Client: An isoleucine sits in a loop of my target, in a patch otherwise rich in arginine and aspartate. The protein is YigI, a medium/long-chain acyl-CoA thioesterase from Pseudomonadota.

Its sequence is: MNEALNPPSLAEAVNAKGFTKAAGFRIVTVQPGYAEVALPRRDDLLQFFGHFHGGVITALADQAAGIAVTSQLPKGRIGVTVELKINFMEPARGAELVARAKTLKMSGSIGVATVEIFSKDGISETLCAFCTATMRGLDLPTEFR

My starting antibody Fv is: VH: QVQLQESGPGLVKPSETLSLTCTVSGFSIKDYELHWVRQAPGKGLEWLGVIATNGKTAYNTPFTSRLTISVDTSKNQFSLKLSSVTAADTAVYYCARSEQIAFDHWGQGTLVTVSS VL: EIVLTQSPDFQSVTPKEKVTITCRASQSVGQNLHWYQQKPDQSPKLLIKHAYNLESGIPSRFSGSGSGTDFTLTINSLEAEDAATYYCQQGVSVPYTFGQGTKLEIK

The two are predicted to dock like this:
């Protein structure tokens, strides 16, 4: 028998606190091995001449990868980032960022994910960054469940 | 001198298709997202739909089955077709362009009346 | 869909007064909130984009502020020519939506 996987509500609860709440990340979709997270444009997310800051794009990618891997971990476990590599390919000047994360492989407590980050302007999307992430499953402390 | 100009019949019979053309000058329609917005007499603005630079379209929910937006790059024009019209479709119709979905240039608007 | 609710719907104002119009979004739009002026029998005119950026040619008495869900358009020292209907608009997600409008009239 398979152990129960984390419910989508865990991702919502985690996202609603701390940095991700302050940054304004919005979970669009959580499914086993997949997450979509959006971030509307604000001036405090931009680098000095008006594109989304590379650090903001990276943080969004990290959150999306973490959600995707966590969705394939047993209930009560959470993915934490071991390694993340991101390539910035196009300017991110749209009204919104959208990160789409897929888990490529779960091997024991290690998950590998890819993240495509799009700059969305109107109905047009530009792939502005690509990320690979290695996540490690850890137990949540009982008092935080 | 960025300009947009709506053209088409001012009177359309119920159940027929409303057809409008927007002719633009001072920019290439290939480079901007292009929109239709309408305003019923005495009412507010209602966004109808958009055509993106790659030809992809999106329509406001009530219009998804009736609305077609298309582009003719050789004429620097884009068009609206709204099928099965009723009196509720009587409005001033605007074409507009956008950058980062701020509508920076609008046509003058054309009144379309749906009446027998 | 993101609903934008303006306040007030209507306001009768005296020249030289400061006027404040608000727009509330049903969910966060960041700063992707734009303001338009529409005079009778004219097309809308973009005043302010991205919450506070004044369009070229718009008088400095117009200003905007806000982020997330709560936005304000301010007219400092109203002039007679400012009698119009004002709309906010979000540019984040389809369907793009406008507020219901705020009509300003001169007393």
């Amino acid at each position: 028998m398979n152990e129960a996987l984390n419910p989508p509500s865990l991702a919502e609860a985690v996202n609603a606190k701390g940095f991700t709440k302050a940054a304004g990340f919005r979970i669009v979709t959580v499914q086993p091995g997949y997450a979509e997270v959006a971030l509307p444009r604000r001036d405090d997310l931009l680098q000095f001449f008006g594109h989304f800051h590379g650090g903001v794009i990276t943080a969004l990618a990290d959150q999306a990868a973490g959600i995707a891997v966590t969705s394939q971990l047993p209930k009560g476990r959470i993915g934490v980032t071991v390694e993340l590599k991101i390539n910035f390919m196009e300017p991110a000047r749209g009204a919104e960022l959208v990160a789409r994360a897929k888990t490529l492989k779960m091997s024991g407590s290690i998950g590998v994910a890819t993240v495509e980050i799009f700059s969305k302007d109107g109905i047009s999307e530009t792939l502005c960054a690509f990320c690979t992430a290695t996540m490690r499953g850890l137990d949540l402390p009982t008092e935080f469940r | 001198q960025v300009q947009l100009q709506e053209s088409g019949p001012g009177l359309v019979k119920p159940s027929e298709t409303l057809s409008l053309t927007c002719t633009v000058s001072g920019f290439s329609i290939k480079d901007y997202e292009l929109h239709w917005v309408r305003q019923a007499p005495g009412k507010g603005l209602e966004w109808l739909g958009v055509i993106a630079t790659n030809g992809k379209t999106a329509y406001n929910t009530p219009f998804t089955s009736r609305l077609t937006i298309s582009v003719d790059t050789s004429k620097n024009q884009f068009s609206l077709k709204l099928s099965s019209v009723t009196a509720a479709d009587t409005a001033v119709y605007y074409c507009a362009r956008s950058e980062q979905i701020a509508f920076d240039h609008w046509g003058q608007g054309t009144l379309v009346t749906v009446s027998s | 869909e993101i609903v934008l609710t303006q306040s007030p719907d209507f306001q009768s104002v005296t020249p030289k007064e400061k006027v404040t119009i608000t727009c509330r979004a049903s969910q966060s739009v960041g700063q992707n909130l734009h303001w338009y002026q529409q005079k009778p029998d004219q097309s809308p005119k973009l005043l302010i984009k991205h919450a506070y950026n004044l369009e070229s040619g718009i008088p400095s008495r117009f200003s905007g502020s806000g982020s997330g869900t709560d936005f304000t358009l301010t007219i400092n020292s109203l002039e007679a020519e400012d009698a119009a209907t004002y709309y906010c608009q979000q540019g984040v997600s389809v369907p793009y939506t406008f507020g219901q409008g705020t009509k300003l009239e001169i007393k």

Consultant: Every effect I describe comes from scoring the interface of a predicted structure, so both structures and outcomes are computed, not measured. Numbering runs sequentially along each chain, without an antibody scheme. Each candidate is compared with the baseline, the best design so far.

Client: What does light N32M, in CDR-L1, do?

Consultant: It leaves the score about level. Methionine replaces a small amide with a flexible, nonpolar side chain, but neither the start nor this candidate has a reliable placement on the target, so there are no contacts to compare.

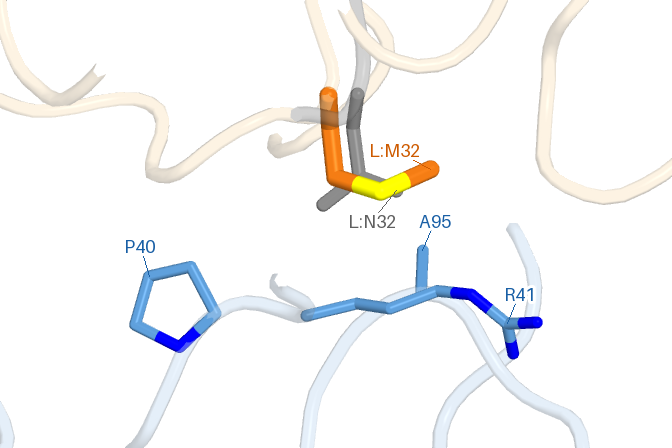
Light N32M is shown with the old side chain in gray, the new one in orange, and target Pro40, Arg41 and Ala95 in blue. Here and below, any dashes link polar atoms that lie close in one sampled model; a bond that most other predictions lack is treated as absent in the text.

Client: And light Q31F, next door?

Consultant: That swap is computed to be unfavorable. A polar glutamine becomes a hydrophobic ring, but with the docking uncertain both before and after, contacts cannot explain the drop.

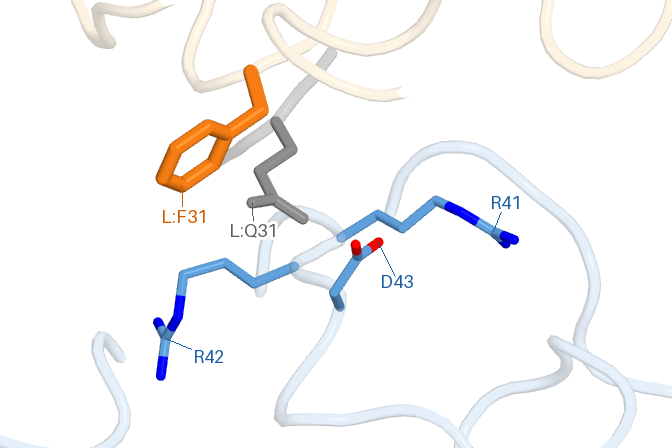
Light Q31F is shown with target Arg41, Arg42 and Asp43.

Client: How does light N32Y fare?

Consultant: It makes no real difference. As with methionine, the larger tyrosine leaves the antibody without a dependable pose, and the start remains the baseline.

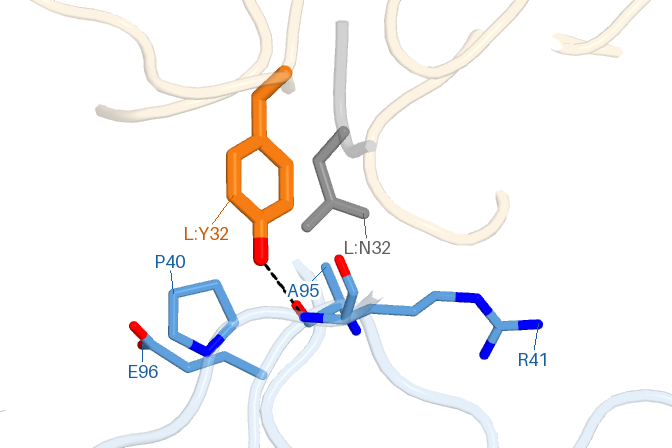
Light N32Y appears with target Pro40, Arg41, Ala95 and Glu96.

Client: What about heavy A52Y, in CDR-H2?

Consultant: This candidate is inferior by the score. Tyrosine needs much more room than alanine, so crowding is conceivable, but neither structure is certain enough to show it.

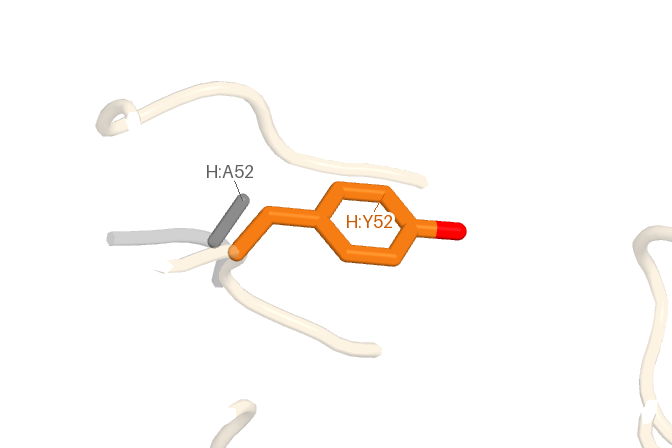
Heavy A52Y is shown with the old binder laid onto the new pose.

Client: What happens with heavy I101T, in CDR-H3?

Consultant: It is computed to be favorable and becomes the baseline. A credible pose now appears, in which the backbone of heavy Thr101 hydrogen-bonds to target Asp121. Isoleucine has the same backbone, so the benefit may be indirect: a smaller, more polar side chain could let the loop settle beside the aspartate.

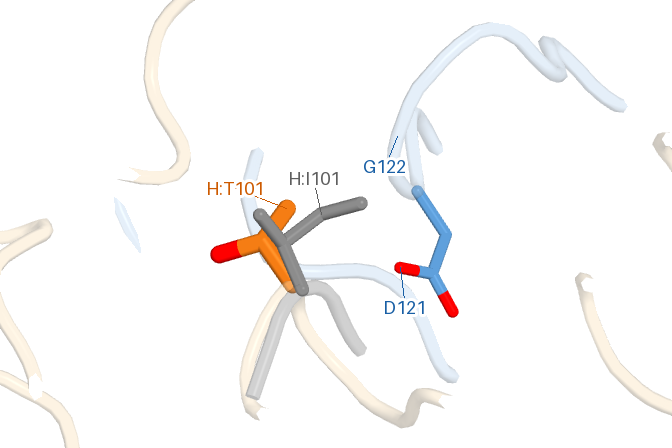
Heavy I101T is shown with target Asp121 and Gly122.

Client: And light G30Y, in CDR-L1?

Consultant: It is far superior by the score and is carried forward with I101T. Light Gly30 has no consistent contact, whereas tyrosine lies against target Arg26 and Pro40 and hydrogen-bonds to Arg26. An aromatic ring suits both proline's ring and arginine's flat guanidinium group, which plausibly explains the gain. Elsewhere, light Gln31 comes to rest on target Arg42, while heavy Gln100 loses its packing against target Ala95.

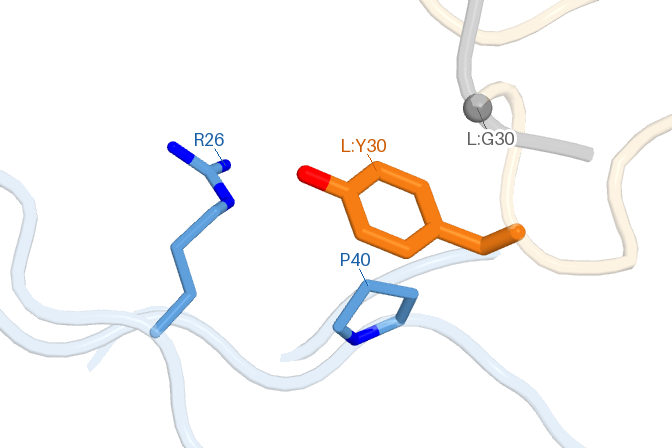
Light G30Y appears with target Arg26 and Pro40.

Client: What comes of heavy T53S, in CDR-H2?

Consultant: The score is essentially unchanged, so threonine stays. It only grazes target Ser124, and serine makes no lasting contact, suggesting that the extra methyl group contributes little.

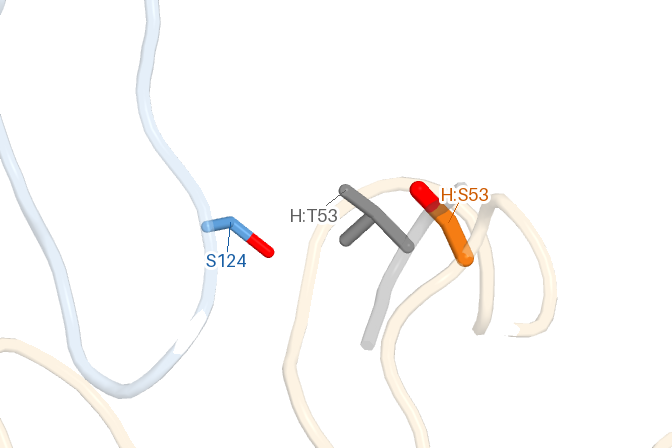
Heavy T53S is shown with target Ser124.

Client: How about light H50W, in CDR-L2?

Consultant: It is computed to be neutral and is not kept. Histidine already leans on target Arg41, and tryptophan does the same while also reaching target Ala95. Covering more surface does not necessarily improve predicted binding.

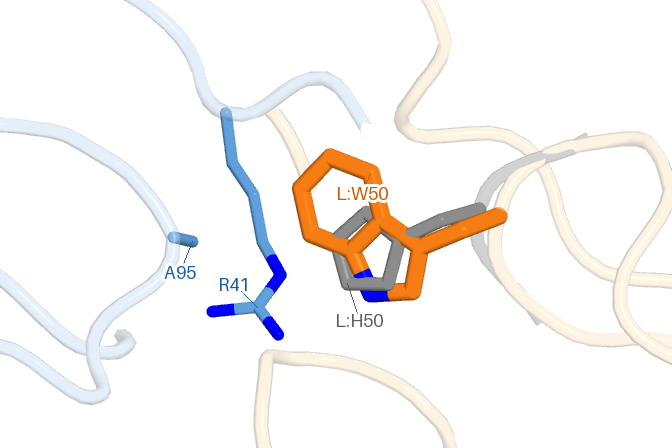
Light H50W is drawn with target Arg41 and Ala95.

Client: What does heavy Q100D do in CDR-H3?

Consultant: It is computed to be unfavorable. Glutamine packs against target Arg41 and Gly94 and hydrogen-bonds to the backbone of target Arg93, while its own backbone bonds to target Asp121. Aspartate gains a salt bridge to Arg41 and a bond to the Gly94 backbone, but loses the Arg93 bond and brings negative charge close to Asp121. Those costs seem to outweigh the new charge pair.

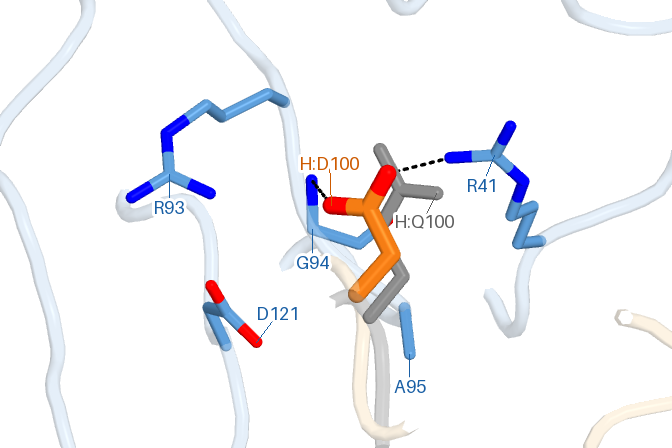
Heavy Q100D is shown with target Arg41, Arg93, Gly94, Ala95 and Asp121.

Client: And heavy K56T, in CDR-H2?

Consultant: It roughly ties with the baseline, which stands. Lysine lies against target Ile123, probably using its hydrocarbon stem, while the shorter threonine only brushes it. That particular contact appears dispensable.

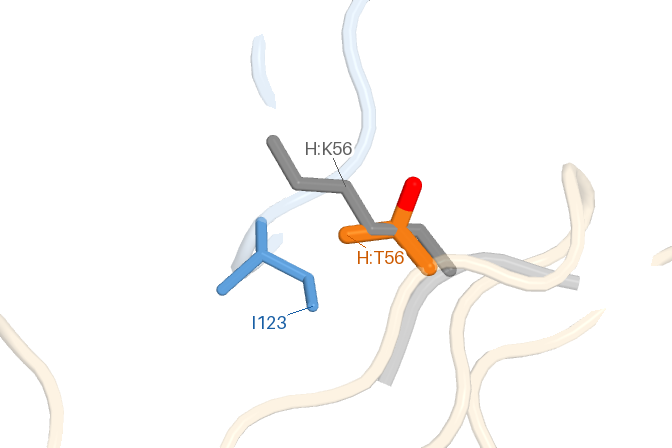
Heavy K56T appears with target Ile123.

Client: Where does light N32R land?

Consultant: By the score, it is inferior. Asparagine hardly reaches target Ala95, whereas arginine packs against target Ala95 and Glu96 and forms a salt bridge with the latter. These added contacts do not explain the result. Stripping water from a long, charged side chain may cost more than the bridge returns, but that is conjecture.

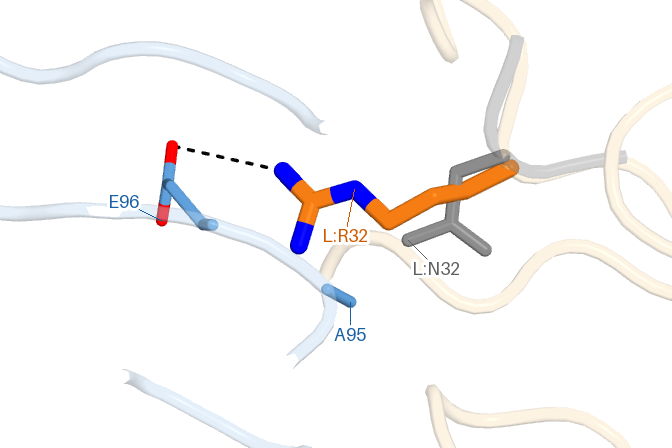
Light N32R is shown with target Ala95 and Glu96.

Client: What about heavy Q100L?

Consultant: The swap is computed to be unfavorable. Leucine keeps the contact with target Gly94 and the backbone bond to target Asp121, but gives up the packing against target Arg41 and the bond to the backbone of target Arg93. Aspartate and leucine both lose that Arg93 bond, which suggests the position needs glutamine's reach and neutral amide.

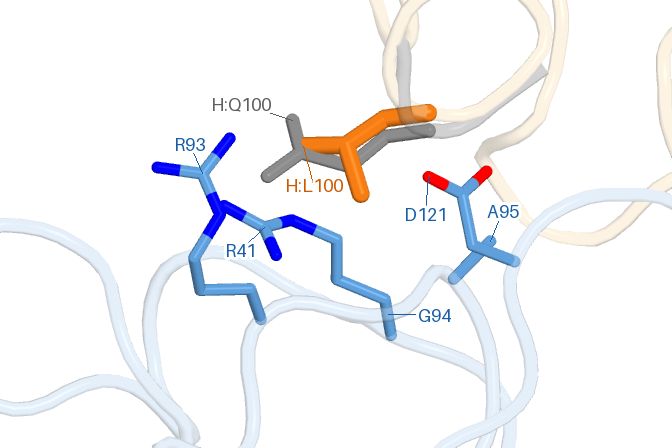
Heavy Q100L is drawn with target Arg41, Arg93, Gly94, Ala95 and Asp121.

Client: How does heavy E33D, in CDR-H1, compare?

Consultant: It is inferior by the score. Glutamate rests against target Gly122 and hydrogen-bonds to the backbones of target Ile123 and Ser124, as well as to the Ser124 side chain. Aspartate merely skims that stretch and makes none of those bonds. The charge is the same, so the likely problem is a side chain one methylene too short.

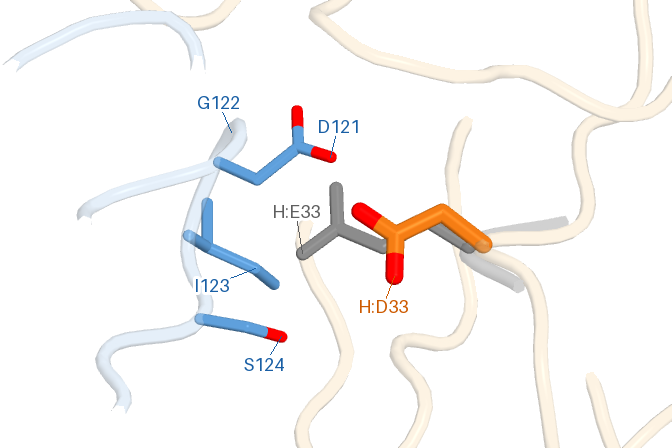
Heavy E33D is shown with target Asp121, Gly122, Ile123 and Ser124.

Client: And light Q31E?

Consultant: This candidate is superior by the score, so the swap joins I101T and G30Y in the baseline. Glutamine and glutamate both sit against target Arg42, so the contacts alone do not account for the gain. A negative charge of nearly the same shape may suit this arginine-rich patch, although no salt bridge is predicted.

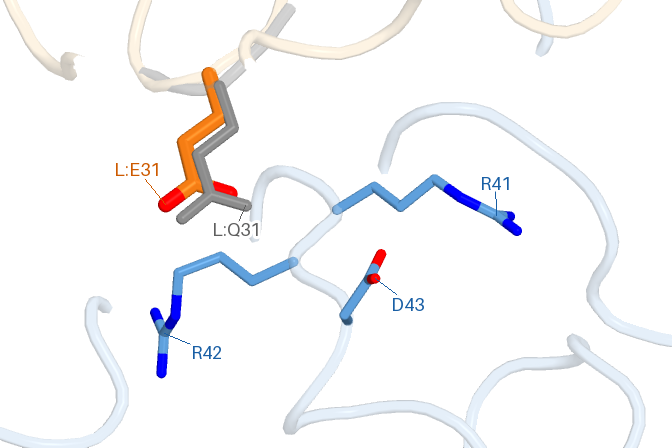
Light Q31E appears with target Arg41, Arg42 and Asp43.

Client: What is the effect of heavy A52G?

Consultant: It scores about the same, and alanine stays. Alanine packs against target Ile123, while glycine makes only glancing contact with it and with target Ser124. Heavy Lys56 also loses its hold on Ile123, but heavy Glu33 gains packing against Ser124, and heavy Thr53 hydrogen-bonds to that serine through both backbone and side chain. The gains and losses may simply cancel.

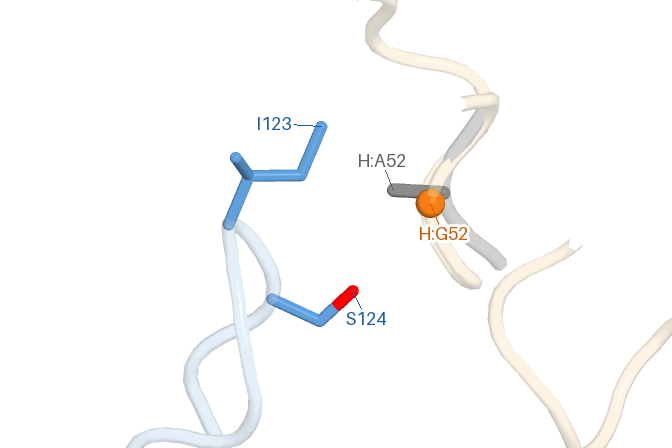
Heavy A52G is shown with target Ile123 and Ser124.

Client: What happens with light Y30L?

Consultant: It is computed to be strongly unfavorable, so tyrosine stays. Tyrosine packs against target Arg26 and Pro40 and hydrogen-bonds to the arginine, but with leucine the antibody can no longer be placed reliably. Since glycine also falls far short here, the aromatic ring, its hydroxyl or both probably supply something that aliphatic bulk cannot.

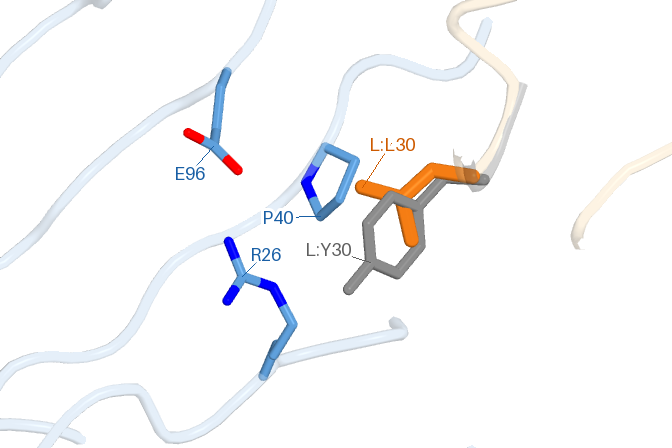
Light Y30L is shown with the variant laid onto the earlier design's pose, alongside target Arg26, Pro40 and Glu96.

Client: Which design is best overall?

Consultant: The one carrying heavy I101T + light G30Y + light Q31E. It is far superior to the start by the score, and its interface is predicted with confidence.

Its sequence is: VH: QVQLQESGPGLVKPSETLSLTCTVSGFSIKDYELHWVRQAPGKGLEWLGVIATNGKTAYNTPFTSRLTISVDTSKNQFSLKLSSVTAADTAVYYCARSEQTAFDHWGQGTLVTVSS VL: EIVLTQSPDFQSVTPKEKVTITCRASQSVYENLHWYQQKPDQSPKLLIKHAYNLESGIPSRFSGSGSGTDFTLTINSLEAEDAATYYCQQGVSVPYTFGQGTKLEIK

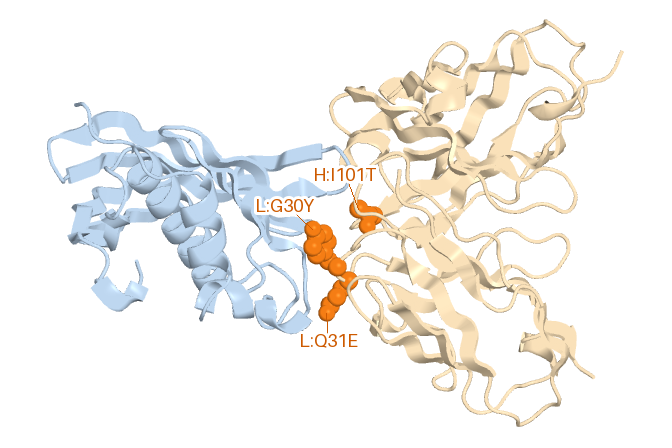
The whole final complex is shown with the target in pale blue, the binder in pale orange, and the side chains that differ from the start as orange spheres.

Client: So what does this target want from a binder?

Consultant: On the light chain, the predictions favor Tyr30 above all, with its ring and hydrogen bond set against target Arg26 and Pro40. They also favor an acidic light Glu31 beside target Arg42. Light Tyr52 packs against target Asp43 and light Asn53 hydrogen-bonds to it, though no candidate tests either.

On the heavy chain, they favor polar side chains long enough to reach the target's backbone: Glu33 for target Ile123 and Ser124, and Gln100 for target Arg93. Threonine is preferred to isoleucine at heavy position 101, although it is not among the final design's main contacts. Heavy Val50, Ala52, Lys56 and Ala58 form a nonpolar bed for target Ile123, where A52G and K56T are each tolerated.

The predictions argue against leucine or glycine at light position 30, shortening heavy Glu33, putting aspartate or leucine at heavy position 100, and arginine at light position 32. Light Q31F and heavy A52Y are also disfavored, though only assessed without a reliable pose. Both candidates that add a salt bridge score lower, so a new charge pair alone is no reason to expect tighter binding here.